User: The target is a DNA methylase from the FCB group.

Target sequence: MEIKKGYLSYNKTLKEKSRKLRNNSTLGEVLLWKQLRAGQMKGYKLNRQKPLGNYIVDFYCKKLNLVIEIDGKSHLLEPELDVIREQYLESLGLSVIRVTEMEVRKNMIHVLYVIESFIEQFEDSQESPVSR

Starting nanobody: QLQLVESGGGLVQAGGSMRLSCAASGTIIKYHMGWHRQAPGKQRELVARIWKGYIYYDDSVKGRFTISRDNTKNTVYLQMNSLKVEDTAVYYCAALELEPRSVTIYLEFYWGQGTQVTVSS

Folding the sequences together gives this model.
């Protein structure tokens, strides 16, 4: 039984590194928040840096079951932790939009187009097939 | 990869009409299709978007422009009426697919090359 102790030590170290990377981000998060705050996205209210279980997500909307994340350095360091994080968010019934820092900084119109399109698909899925 | 080719731009007098077309290299039914424009010295802006029965127009074009699509021809149109000098811009067709997977939504975003619209007074 050689794997369990290595697993526990590894997880604690990786969680600490992941937290530090999140805490040190980013112009992209500031720029995107300016577009999302105060119900600017079709009246939906988002929270930033929302705790969900053992994770902090960049942006969250309860009514949409939506998390928006800006990809950062943490993904390059520990891809296995990203899979565990994604599985946890799935267990909560959430959808995740991932955008890059570069898209937010240089192509905000794309990011907003994506979010608005998600909202349209979400609202369509809440309608009866007969109502159109 | 989906390719988009705009056509129908050109010179038109203020008050006139013009129809832009965007021909896609494949099926468009799953895409959020849209028209954007960029005037000299300005950032690109959304003009109109269509997905299923959902249509959006920028306030500056409401009542003058109509977006439509023909899924059998894989083509999106922008009918522009009552054109103004301030409508002068390069018009770009865009296609966005939201492909939901378990919890992560993966994105495909495509642009055309643009077509110039010039409105003279």

Model: All structures and outcomes here are computed predictions, not experimental measurements.

User: Numbering sequentially along each chain, the binder's Trp51, in CDR2, rests against the target's Glu120, Gln121 and Asp124. If W51N is the only change to this starting template, does predicted binding stay the same?

Model: No, it falls sharply. The mutant has no reliable modelled placement, so its contacts are unknown. Asparagine is probably too small to replace the broad ring lying on this target helix.

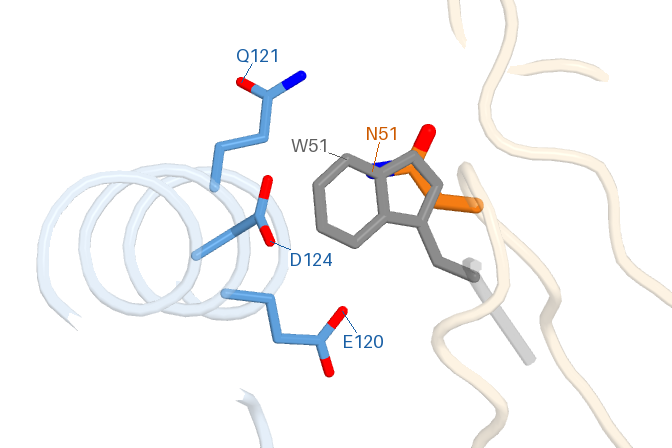
W51N beside target Glu120, Gln121 and Asp124, with the old side chain gray, the new one orange and target residues blue. Here and below, any dashes link polar atoms that lie close in one sampled model; the text follows the consensus of the predictions, so the two can differ.

User: W51L puts leucine in place of that same ring. Is the prediction better, worse or a tie?

Model: Far worse, again without a trustworthy pose. Hydrophobic character alone seems insufficient, which suggests that tryptophan's size and flat shape matter.

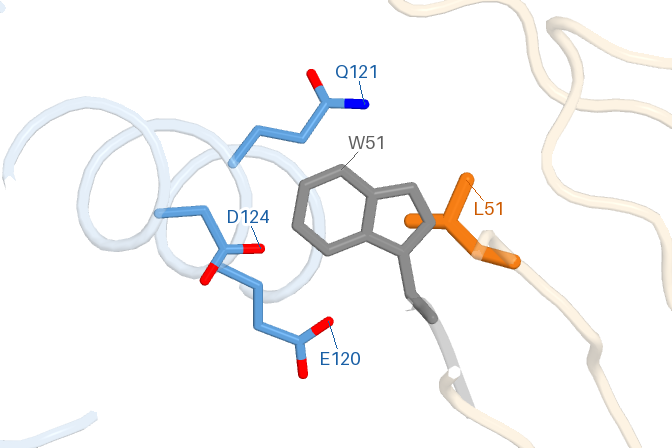
W51L beside target Glu120, Gln121 and Asp124.

User: Arg49 in CDR2 leans on the target's Tyr113 and forms salt bridges with its Glu116 and Glu120. Does R49H reduce the predicted hold?

Model: Yes, greatly, and no dependable complex emerges. Histidine is shorter and mostly uncharged, so it likely cannot sustain the salt bridges.

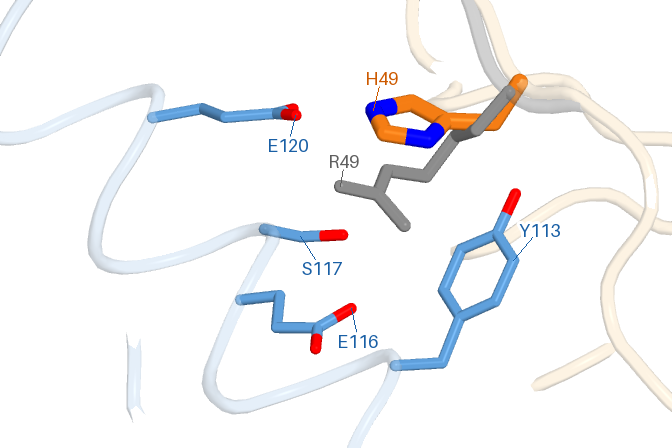
R49H laid onto the template's pose, with target Tyr113, Glu116, Ser117 and Glu120.

User: Ser102 in CDR3 only grazes the target's Glu90. Is S102G expected to bind better, worse or the same?

Model: Far better, and this mutant becomes the template. Gly102 merely brushes target Leu94 and Ser95. Binder Leu98 gains contact with target Val114 and a backbone hydrogen bond to Gln121. Meanwhile, binder Val103 leaves target Glu86, and binder Ile105 loses its backbone bond to target Val96. These mixed changes don't clearly explain the gain, though glycine's flexibility may let the loop turn with less strain.

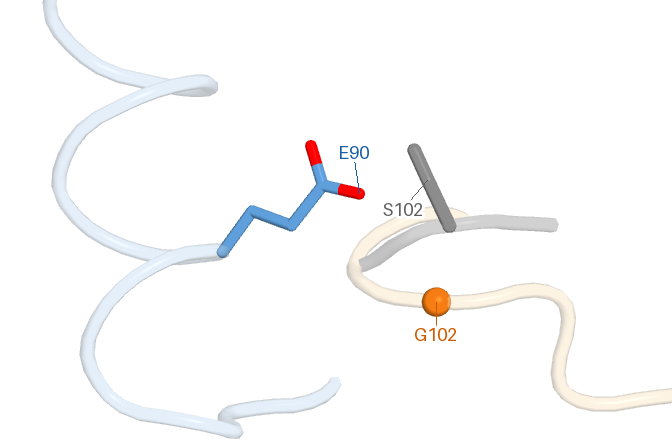
S102G beside target Glu90.

User: Back at binder Arg49, which pairs with target Glu116 and Glu120, does R49L alone leave modelled binding unchanged?

Model: No, it drops steeply, and the binder's placement becomes uncertain. Leucine might mimic arginine's hydrocarbon stem, but it offers the glutamates no charge.

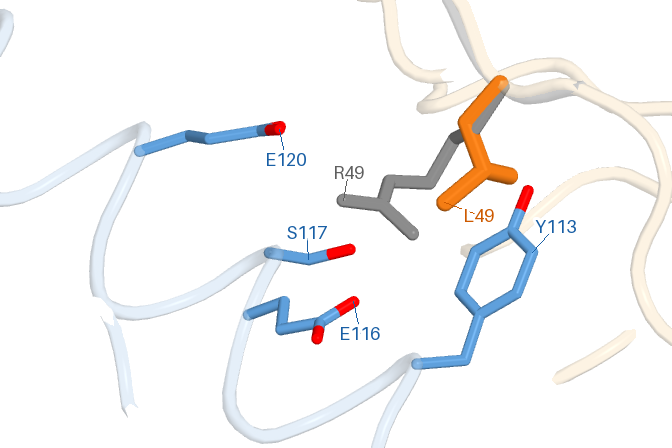
R49L laid onto the template's pose, with target Tyr113, Glu116, Ser117 and Glu120.

User: R49N swaps that salt-bridging arginine for a neutral amide. Tag the prediction: better, worse or tie.

Model: Worse by a wide margin, with no credible pose. Being polar is apparently no substitute for arginine's reach and positive charge.

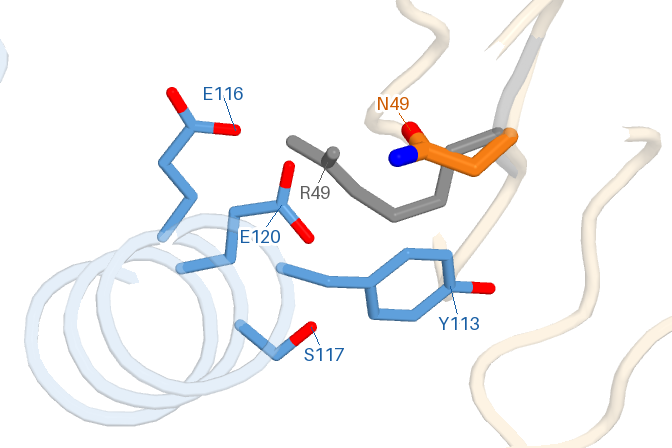
R49N laid onto the template's pose, with target Tyr113, Glu116, Ser117 and Glu120.

User: Leu107 in CDR3 sits against the target's Val114. Does L107Y loosen the predicted grip?

Model: No, the predicted grip is firmer, and L107Y joins S102G in the template. Tyr107 still meets target Val114, adds Val99, and hydrogen-bonds to Glu103 and the backbone of Arg98. Binder Val103 now touches target Glu86 and Ser95, and binder Ile105 recovers its backbone bond to target Val96, while binder Leu98 gives up its recent gains. Tyrosine probably suits this spot because its ring covers nonpolar surface while its hydroxyl reaches polar partners.

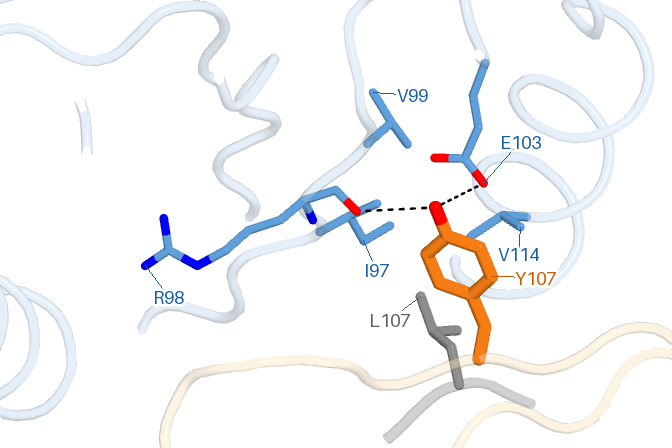
L107Y among target Ile97, Arg98, Val99, Glu103 and Val114.

User: Val103 in CDR3 contacts the target's Glu86, Leu89, Glu90, Ser95 and Val96, pairing backbones with Val96. With V103S as the only swap, is computed binding the same?

Model: Yes, roughly, so the template keeps valine. Ser103 retains only the contact with target Glu90 and the backbone bond to Val96. Pairing with the target strand may matter more here than the side chain does.

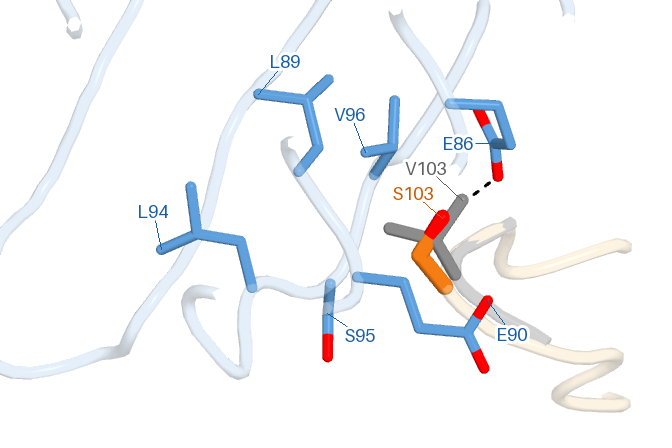
V103S among target Glu86, Leu89, Glu90, Leu94, Ser95 and Val96.

User: Met33 in CDR1 hardly reaches the target's Tyr113. Is M33L predicted to be better, worse or tied?

Model: About tied, and methionine stays. Leu33 is just as marginal a contact, so exchanging these hydrophobic residues probably changes little that the target encounters.

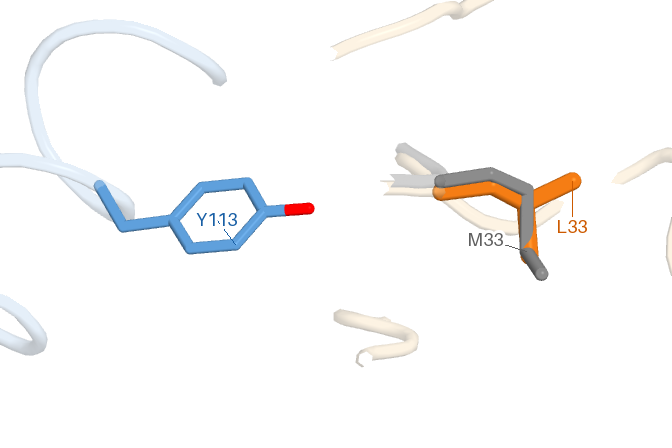
M33L beside target Tyr113.

User: Tyr54 in CDR2 lies against the target's Glu120 and Asp124, hydrogen-bonding to the latter's side chain and backbone. Does Y54S weaken the modelled hold?

Model: No, it is essentially unaffected, and the template stands. Ser54 makes no lasting target contact, which suggests that tyrosine's interactions add little net benefit. Hydrogen bonds at a protein surface often just replace bonds to water.

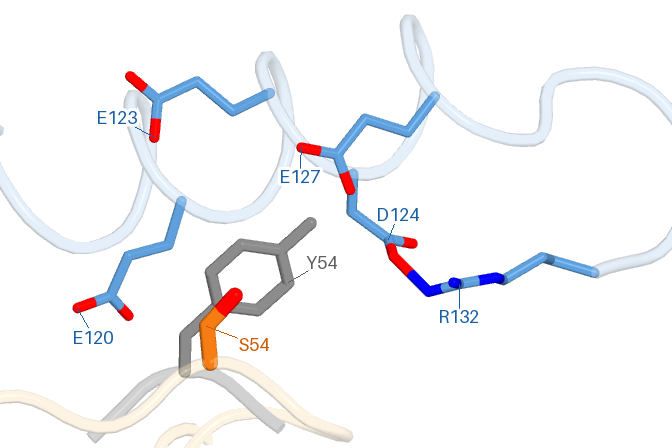
Y54S with target Glu120, Glu123, Asp124, Glu127 and Arg132.

User: Binder Arg49 currently rests on target Tyr113 and Glu116, with salt bridges to Glu116 and Glu120. How does R49W compare in predicted binding?

Model: It is worse. Trp49 still lies against target Tyr113, but the salt bridges vanish. Binder Tyr54 also loses its bond to the backbone of target Asp124, and binder Phe109 parts from target Tyr113. A large ring seems to preserve some packing without making up for the charge.

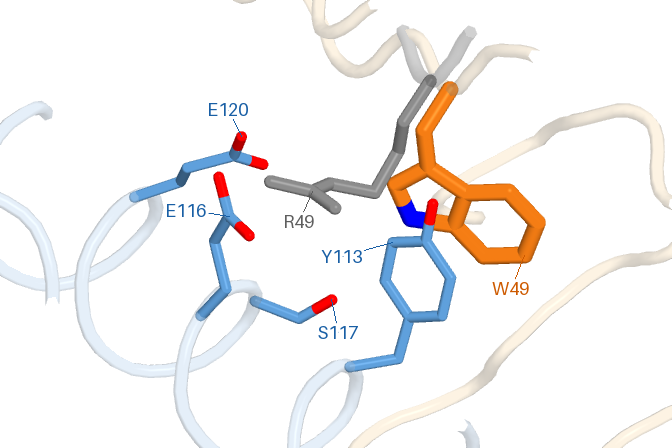
R49W with target Tyr113, Glu116, Ser117 and Glu120.

User: His32 in CDR1 touches and hydrogen-bonds to the target's Ser117, Glu120 and Gln121, and has a backbone hydrogen bond to Tyr113. If H32T is the sole difference, does expected binding hold steady?

Model: Yes, approximately, and histidine is kept. Thr32 simply rests against target Tyr113, and binder Leu98 loses touch with target Gln121. The contacts don't explain why shedding those hydrogen bonds costs so little.

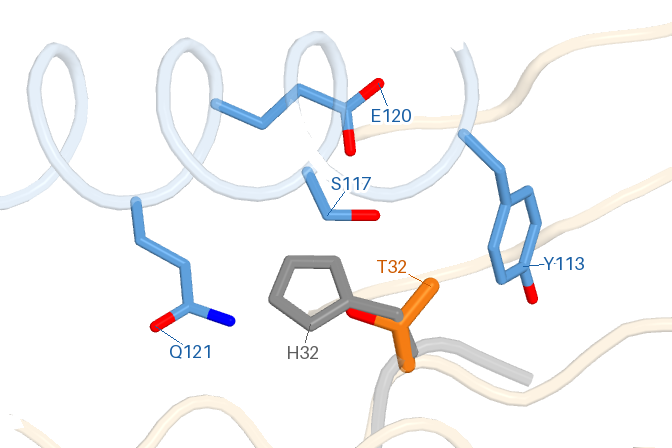
H32T with target Tyr113, Ser117, Glu120 and Gln121.

User: Pro100 in CDR3 has no consistent contact with the target. Label the prediction for P100K: better, worse or tie.

Model: Better, so the template takes on P100K too. Lys100 lies along target Ser95 and hydrogen-bonds to it and to the backbone of Leu94. Binder Thr104 gains a hydrogen bond to target Arg98. Lysine's long reach and amino group likely help, and removing proline may also relax the loop.

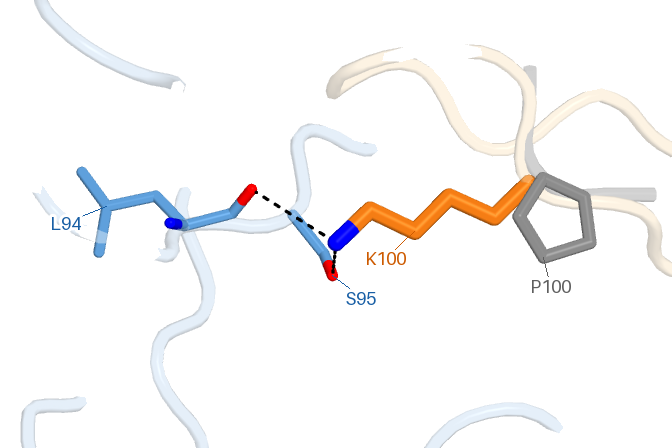
P100K beside target Leu94 and Ser95.

User: K100L replaces that lysine, now bonded to target Leu94 and Ser95. Does it reduce the computed hold?

Model: Yes, it does, and lysine stays. Leu100 only skims target Ser95, and lysine's hydrogen bonds disappear, as does the bond from binder Thr104 to target Arg98. This suggests that lysine contributes something beyond the removal of proline.

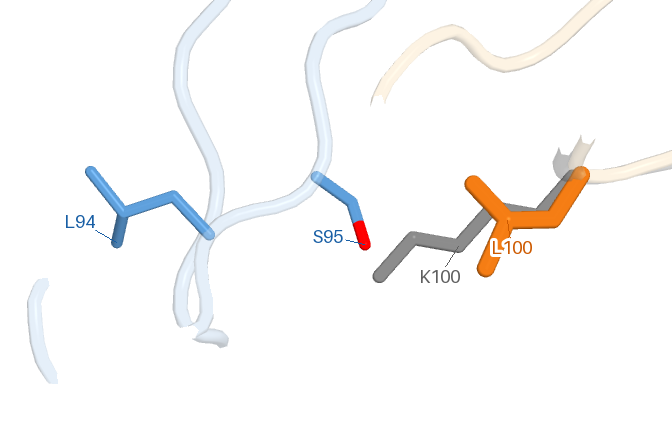
K100L beside target Leu94 and Ser95.

User: Binder Tyr54 still contacts target Glu120 and bonds to Asp124. Is Y54P expected to be better, worse or the same?

Model: Worse. Pro54 has no stable target contact, and binder Gly34 loses its backbone hydrogen bond to target Tyr113. Since serine gives up tyrosine's contacts harmlessly, the likelier cause is proline's constrained backbone disturbing CDR2 and its neighbours.

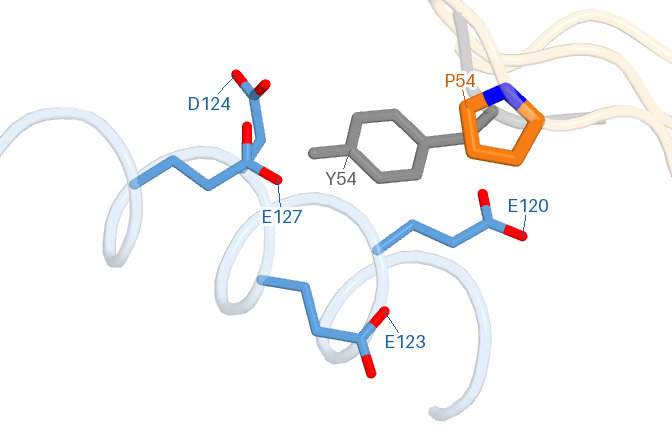
Y54P with target Glu120, Glu123, Asp124 and Glu127.

User: Y54H puts another ring at that position beside target Glu120 and Asp124. With only this swap, does predicted binding remain the same?

Model: Yes, about the same, so tyrosine remains. His54 touches both target residues and hydrogen-bonds to the Asp124 side chain, though no longer to its backbone. This fits a position that tolerates different side chains provided the backbone is undisturbed.

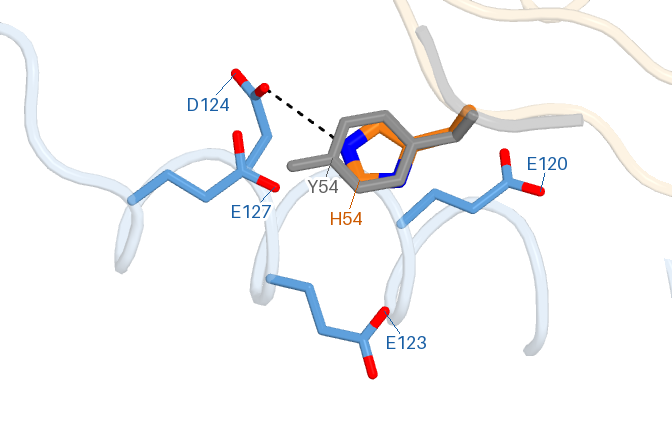
Y54H with target Glu120, Glu123, Asp124 and Glu127.

User: Which design ranks highest overall?

Model: The template carrying S102G/L107Y/P100K, which has a confidently modelled interface and is predicted to bind far better than the start.

Its sequence: QLQLVESGGGLVQAGGSMRLSCAASGTIIKYHMGWHRQAPGKQRELVARIWKGYIYYDDSVKGRFTISRDNTKNTVYLQMNSLKVEDTAVYYCAALELEKRGVTIYYEFYWGQGTQVTVSS

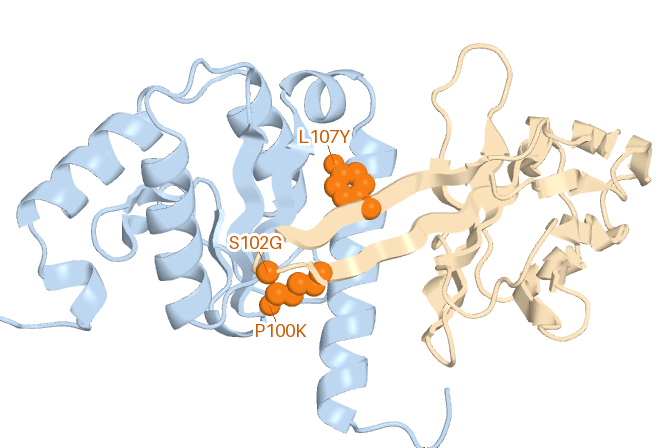
The whole final complex, with the target pale blue, the binder pale orange and the S102G/L107Y/P100K swaps as orange spheres.

User: What does this target want from a binder?

Model: Along the target helix bearing Tyr113, Glu116, Glu120 and Asp124, the predictions favor a long, positive side chain at binder position 49 and a broad aromatic ring at 51. Arg49 and Trp51 appear to anchor the interface, since every replacement tried ranks lower, usually much lower.

Along the target strand from Ser95 to Val99, they favor a CDR3 that pairs backbones with Val96. In that loop, glycine at 102 gives the largest predicted gain, perhaps through flexibility. Tyrosine at 107 combines packing with hydrogen bonding, and lysine at 100 supplies a long hydrogen-bond donor.

Binder positions 32, 33, 54 and 103 each accept at least one swap with little predicted change, so a well-connected residue is not necessarily an essential one. The predictions argue against losing the charge at 49, shrinking the ring at 51, trading Lys100 for leucine, or putting proline at 54.